The target is a LamG domain-containing protein from Micrococcales, possibly a single domain of the full protein. Its binding site consists of strands and loops from both ends of the chain, with hydrophobic and acidic side chains.

Target sequence: MKLGGSDYVVVPDSPSVGVSGPMTVAAWIRPSSVATQYVVKKAAQGSVDGYEVGLSSGGKVFVRLNQASSGNTFRVDSTSSYPVDGTTWMHVAGVFDGSRVRLFINGVEQGSVAGPGAVGSNALDLFLGAGESGYRPLVGGLDEVGVYSGALTAQQIADLAT

Starting binder, an 86-residue minibinder: MRRRRRRRRRLSPQFNRLRDRFDEALAITLADGNRLLLGAREEGDKYTAYAYEVTPDGTPTLLSRSEPADDPRTALKALSAYRRVR

Backbone model:
């Protein structure tokens, strides 16, 4: 699905997206612009803890947990930059295994940090291609979004990225 | 499309056939194993958008249908709050 920078998808809050234990979030993206952009978010900047996968204005992919309470403590940025040619698709995944937060691009681990005790629970809807209420929208392609209850293995992430 | 060939093989044939009916689509896998499919297709001289919930075996249930629109993006934006594209 192509997103023009004012388009996003809302998935209503439910147990199927409200994961607070070990979890995985994955998507295929085709970025068209360098800016702060959210791929998947169930949180609110500065006010409600949860989970997010985004693109930084520095050209990196990131996963972050519990930003409201903990800032960047539970954040992993990629070593690889995201392309903005408008044609290249890439797979991104954030994994929390109960101990560590990890980030993968095209099935390749980019880094890890120590994780929180749990992902913050909240009653917010899940936003795709933006943050809360259209905050920091994605410009480009988005598809094959997955929210998983549990840490997918490196092999499972590699399989999603094919 | 080379990077997508393996992903389509992991989904049920029923899901892949349903998805292929749409000109623009987004597939979402949920933590319970169900999928959401948001798609728009040309029907006559207009576009209509559809939202499906699909079980792991590929059984679809229609959740929402848009008013007809002049383009697929406008049709997708007209879906109900459950899968609304703004």
């Amino acid at each position: 699905m192509k997103l023009g920078g004012s388009d996003y998808v809302v998935v209503p809050d439910s147990p199927s997206v409200g994961v607070s234990g070990p979890m995985t979030v994955a998507a295929w993206i085709r970025p068209s612009s360098v800016a702060t952009q959210y791929v998947v978010k169930k949180a609110a900047q500065g006010s409600v803890d949860g989970y997010e996968v985004g693109l930084s204005s520095g050209g990196k992919v990131f996963v972050r947990l519990n930003q409201a309470s903990s800032g960047n403590t539970f954040r992993v940025d990629s070593t690889s930059s995201y392309p903005v040619d408008g044609t290249t698709w890439m797979h991104v995944a954030g994994v929390f295994d109960g101990s560590r937060v990890r980030l993968f691009i095209n099935g390749v681990e980019q880094g890890s940090v120590a994780g929180p005790g749990a992902v913050g629970s909240n009653a917010l809807d899940l936003f795709l291609g933006a943050g809360e209420s259209g905050y920091r929208p994605l410009v480009g392609g988005l598809d094959e979004v997955g929210v998983y209850s549990g840490a997918l293995t490196a092999q499972q992430i590699a399989d999603l990225a094919t | 499309m080379r990077r997508r060939r393996r992903r389509r093989r992991r989904l049920s044939p029923q899901f892949n056939r349903l998805r292929d009916r749409f000109d623009e689509a987004l597939a979402i896998t949920l933590a319970d194993g169900n999928r959401l499919l948001l798609g728009a297709r040309e029907e006559g001289d207009k576009y209509t958008a559809y939202a499906y919930e699909v079980t792991p075996d590929g059984t679809p249930t229609l959740l929402s249908r848009s008013e007809p629109a002049d383009d697929p993006r406008t049709a997708l934006k007209a879906l109900s709050a459950y899968r609304r594209v703004r």

All structures and binding effects here are inferred by computation, not observed. Each variant mutates the best design so far, initially the starting binder, and is compared with it.

## Variant 1

Binder loop residue R6 grazes target T162. What does R6V do?

Prediction: Binding is about the same. Valine makes no steady contact, and the arginine probably contributed little. The mutation is not kept.

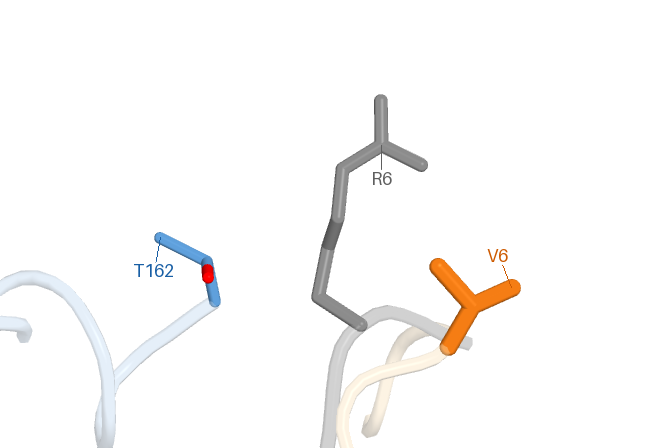
R6V near target T162, with the old side chain gray, the new one orange and target residues blue. These views use one predicted model apiece and draw its polar contacts as dashes; the description keeps to bonds found in a majority of the models.

## Variant 2

Binder strand residue I28 packs against target L128 and V145, and L38, on the next strand, against target V9. How does I28T/L38F fare?

Prediction: No real change is expected, and neither mutation stays. Both new residues keep those partners, suggesting some latitude in shape, although opposing effects could cancel.

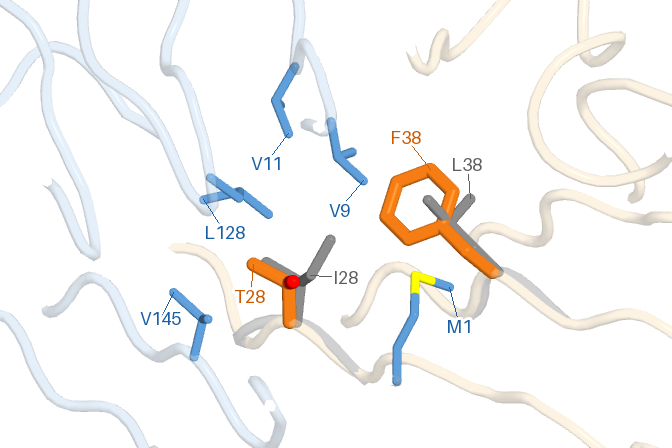
I28T/L38F with target M1, V9, V11, L128 and V145.

## Variant 3

Binder loop residue R10 hydrogen-bonds to target T162 and the backbone of target D159. Does R10S matter?

Prediction: The variant binds about equally well in the model and is set aside. Serine loses these bonds, so they appear dispensable.

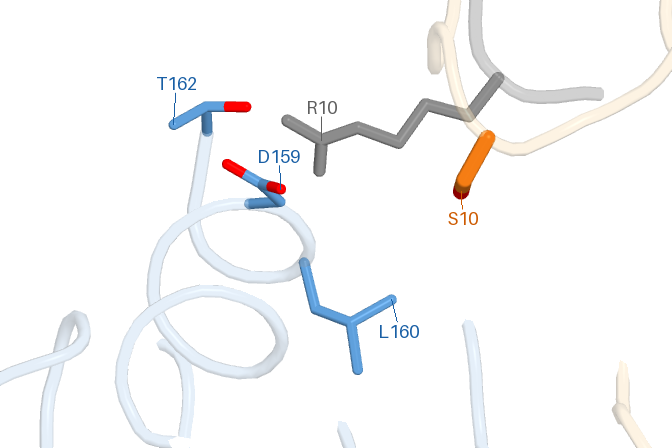
R10S with target D159, L160 and T162.

## Variant 4

On the binder's strands, L30 packs against target S16 and R83 brushes target V10. What follows from L30E/R83K?

Prediction: The pair is predicted to bind worse and is dropped. E30 hydrogen-bonds to target S16 and packs against V17, and K83 meets target P12, but binder I28 loses target V145. A charge beside hydrophobic packing may be costly, though neither mutation is tested alone.

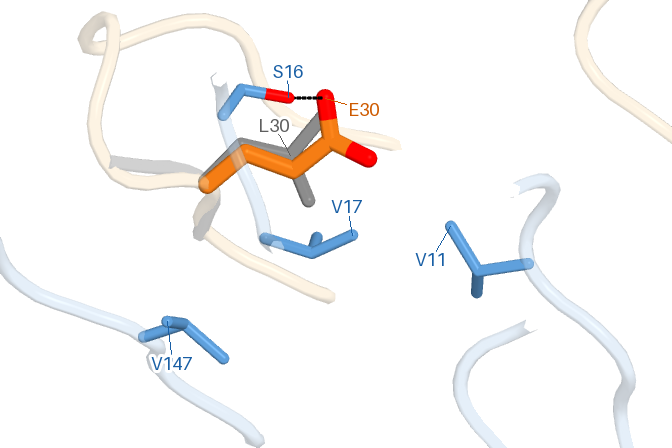
L30E with target V11, S16, V17 and V147.

## Variant 5

Binder helix residue R73 forms a salt bridge with target D7. What happens with R73K?

Prediction: Modelled binding holds level, and R73 stays. Lysine keeps the bridge, so either positive side chain seems to serve.

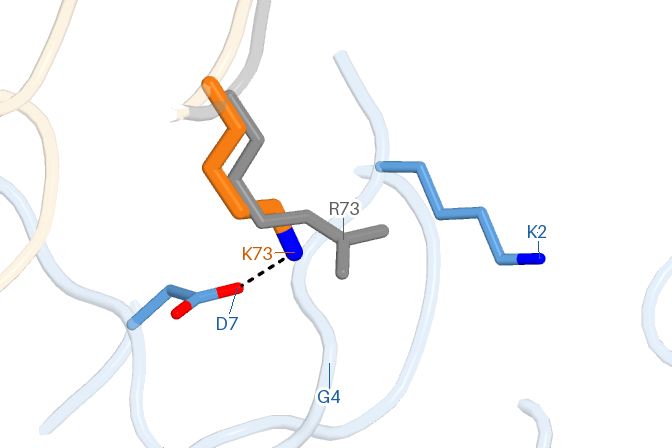
R73K with target K2, G4 and D7.

## Variant 6

In the binder's loops, E24 packs against target M1 and hydrogen-bonds to the target K2 backbone, while A81 scarcely reaches target V10. What does E24D/A81M do?

Prediction: This variant is predicted to bind better and becomes the best design so far. D24 keeps the glutamate's contacts. M81 packs against target V9 and V11 and forms a backbone hydrogen bond with V10, while binder Y82 gains target M1 and D7. Methionine may anchor this segment on the valines, but the gain belongs to the pair.

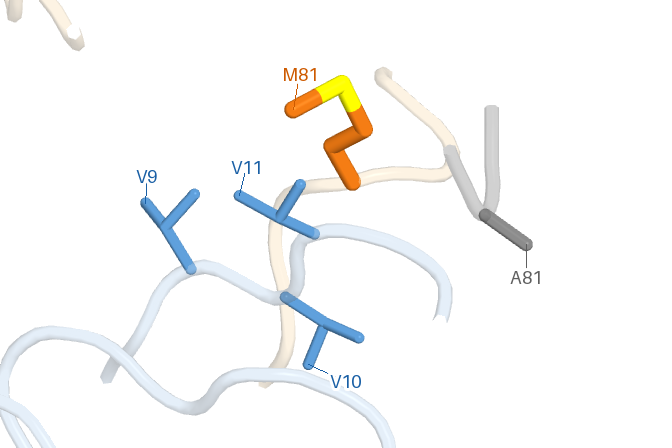
A81M with target V9, V10 and V11, the old binder laid onto the new pose.

## Variant 7

Binder helix residue R19 makes a salt bridge with target D143. How does R19K compare?

Prediction: It comes out about even and is not adopted. Lysine bridges to target D143 and E144, so positive charge plausibly matters more than its exact form.

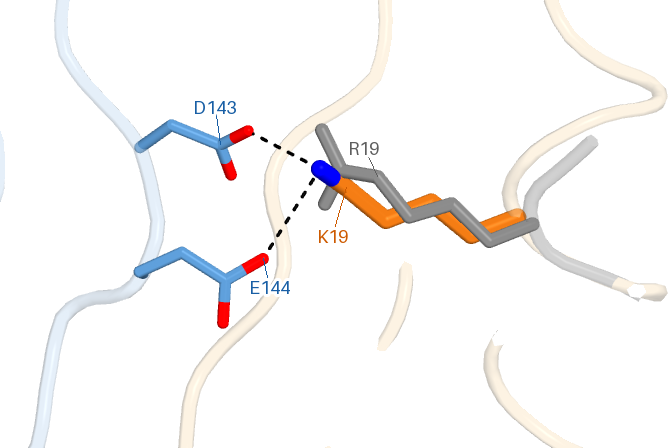
R19K with target D143 and E144.

## Variant 8

Binder strand residue L38 rests against target V9. What is the effect of L38W?

Prediction: Worse binding is predicted, so leucine stays. Tryptophan also reaches target V11 and L128, but binder M81 loses its packing on target V9 and its backbone bond to V10. Phenylalanine was tolerated alongside I28T, so the larger ring may crowd its neighbors.

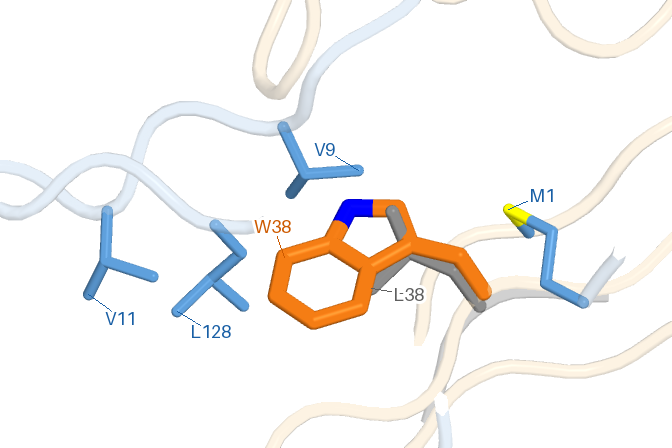
L38W with target M1, V9, V11 and L128.

## Variant 9

Binder loop residue R8 makes only glancing contact with target E144. Does R8Y change anything?

Prediction: Expected binding is essentially unchanged, and the mutation is left out. Tyrosine is equally distant, suggesting a peripheral position.

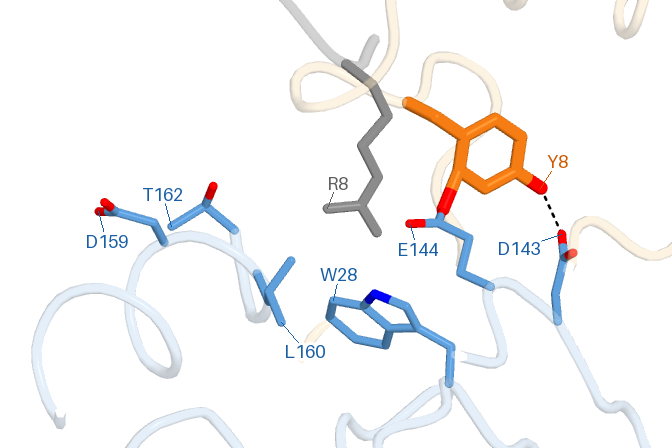
R8Y with target W28, D143, E144, D159, L160 and T162.

## Variant 10

Binder loop residue M81 packs against target V9 and V11 and bonds to the V10 backbone. What about M81G?

Prediction: The variant is predicted to bind worse and is discarded. Glycine only grazes target V10 and P12, and binder Y82 loses target M1 and D7. Lost packing and a more flexible backbone probably loosen the segment.

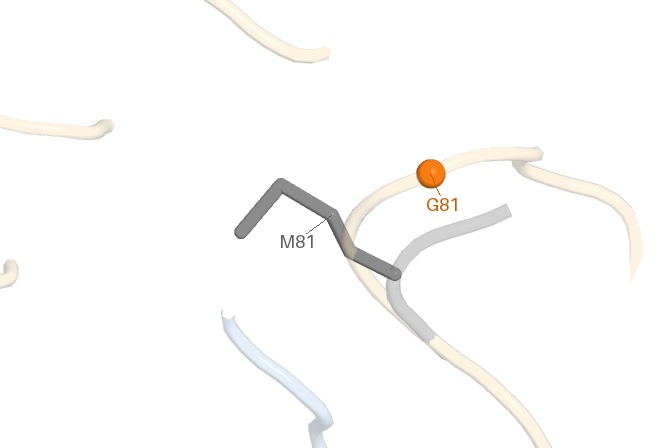
M81G, the old binder laid onto the new pose, with no target residue close enough to draw.

## Variant 11

Binder loop residue D24 touches target M1 and hydrogen-bonds to the target K2 backbone. How does D24L fare?

Prediction: Predicted binding gets worse, so aspartate stays. Leucine hardly touches target M1, and binder A25 loses its backbone bond to that residue. Unlike aspartate or glutamate, leucine has no side-chain hydrogen-bond acceptor, which may be what holds the target's N-terminus.

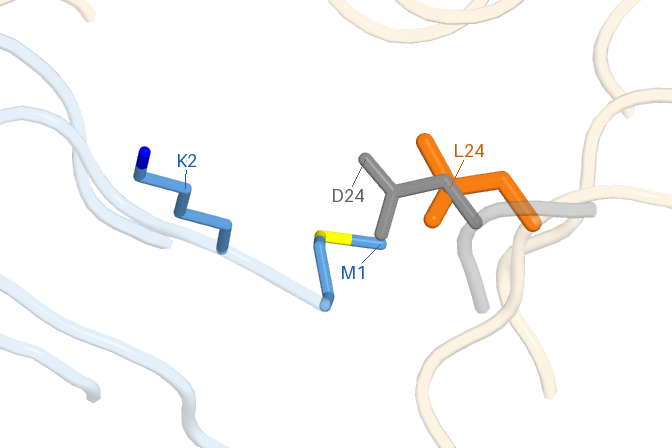
D24L with target M1 and K2.

## Variant 12

In the binder's loops, A25 shares a backbone hydrogen bond with target M1, and D32 packs against and hydrogen-bonds to target S16. What does A25L/D32T do?

Prediction: Together they are predicted to bind worse, and both are dropped. L25 keeps its backbone bond, but T32 only packs against target S16, and binder R19 loses its bridge to target D143. Either added bulk at 25 or the missing hydrogen bond could be responsible.

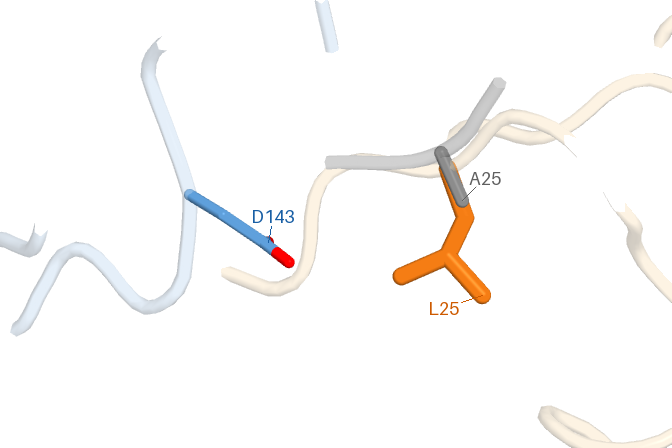
A25L with target D143.

## Variant 13

Binder loop residue R4 has no steady target contact in the best design so far. Does R4L matter?

Prediction: The model shows little difference, and R4 remains. Leucine finds no partner either, which likely explains the tie.

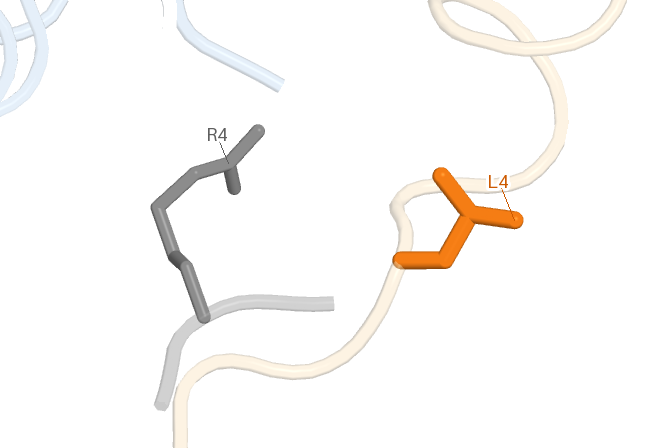
R4L, the old binder laid onto the new pose, with no target residue near enough to draw.

## Variant 14

Binder helix residue K77 now lies at the edge of contact with target D7. What follows from K77R?

Prediction: It is predicted to bind better and becomes the best design so far. Arginine forms a salt bridge with target D7, which binder V85 also comes to touch. The longer reach and broad charged tip of arginine probably suit this gap.

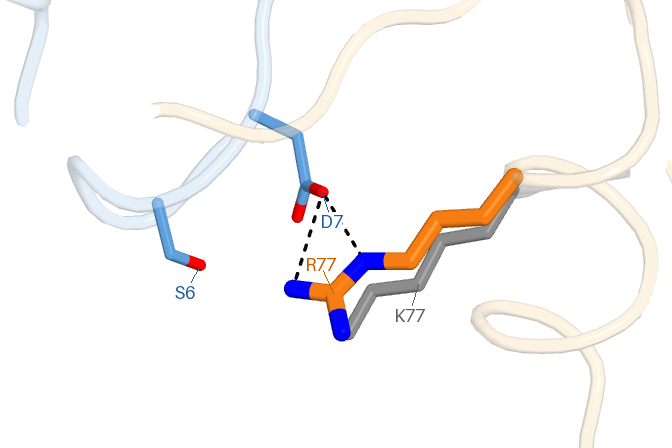
K77R with target S6 and D7.

## Variant 15

Target M1 bonds to the backbone of binder loop residue A25 and packs against binder helix residue L76. How does A25L/L76I compare?

Prediction: Far worse binding is predicted, and the pair is rejected. Both positions keep those contacts, but binder D24 loses target M1 and binder R19 loses target D143. Those packing and salt-bridge losses also accompanied A25L/D32T, hinting that leucine at 25 is too bulky, though it is never tested alone.

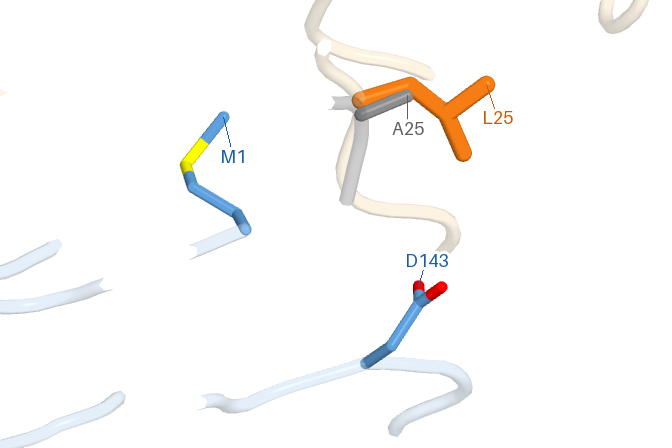
A25L with target M1 and D143.

## Variant 16

In the binder's loops, R5 has no steady contact, while A31 bonds to the backbones of target S16 and V147 and packs against S16 and Y148. What does R5E/A31N do?

Prediction: Computed binding stays about level, so neither is kept. E5 has no partner. N31 retains the backbone bonds, adds hydrogen bonds to target P15 and S16, and touches S149. These extra contacts bring no evident benefit.

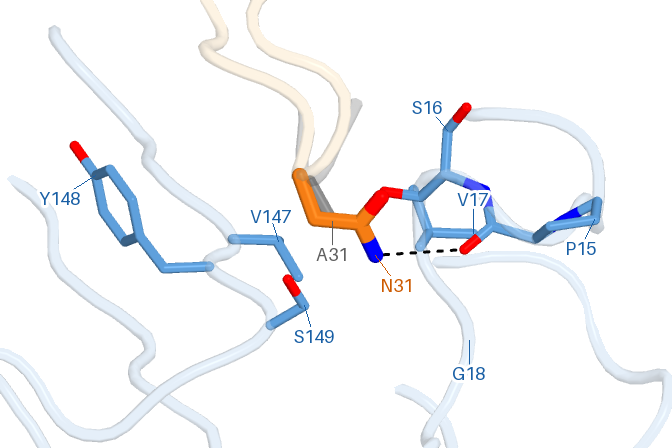
A31N with target P15, S16, V17, G18, V147, Y148 and S149.

## Variant 17

Binder strand residue R83 bonds to the target Y8 backbone and packs against Y8 and V10. What happens with R83E?

Prediction: The charge reversal is predicted to be roughly neutral and is not adopted. Glutamate keeps the same contacts, which apparently depend on backbone and packing more than charge.

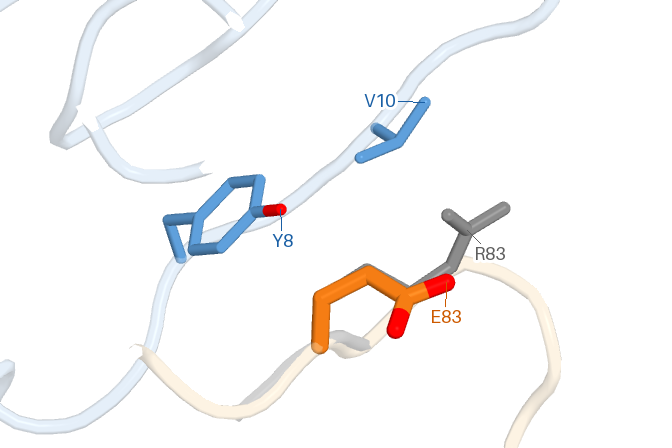
R83E with target Y8 and V10.

## The final design

The overall best is variant 14, carrying E24D/K77R/A81M. It is predicted to bind far better than the starting binder, with a confidently modelled interface.

Final sequence: MRRRRRRRRRLSPQFNRLRDRFDDALAITLADGNRLLLGAREEGDKYTAYAYEVTPDGTPTLLSRSEPADDPRTALRALSMYRRVR

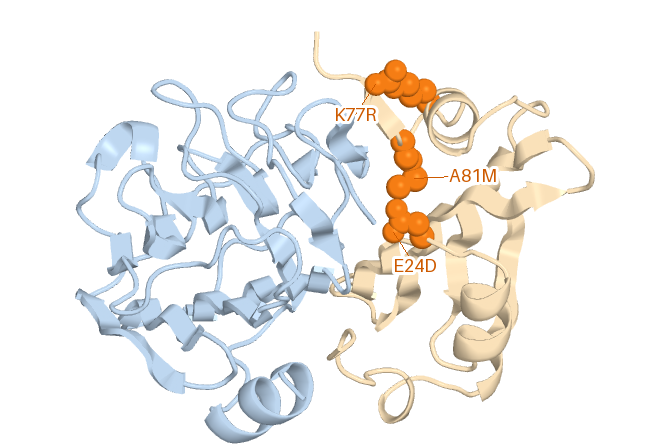
The whole final complex, target pale blue and binder pale orange, with side chains that differ from the start as orange spheres.

## What the target wants

The predictions favor backbone pairing along two stretches of the target: binder residues 27–31 with target E144–V147, and binder 81–85 with target S6–V10. Hydrophobic side chains support this pairing. Binder L26, I28, L36, L38 and M81 cover target V9, V11, L128, L142 and V145, while binder L76 and Y82 meet target M1.

Among polar contacts, the predictions favor an acidic hydrogen-bond acceptor at binder position 24, arginine at 77 facing target D7, and either arginine or lysine at 19 and 73, facing target D143 and D7 respectively. Single changes at binder positions 4, 6, 8, 10 and 83 make little predicted difference.

The predictions disfavor tryptophan at binder position 38, glycine at 81 and leucine at 24. Leucine at 25 and the L30E/R83K combination also look best avoided, although that evidence comes only from paired mutations.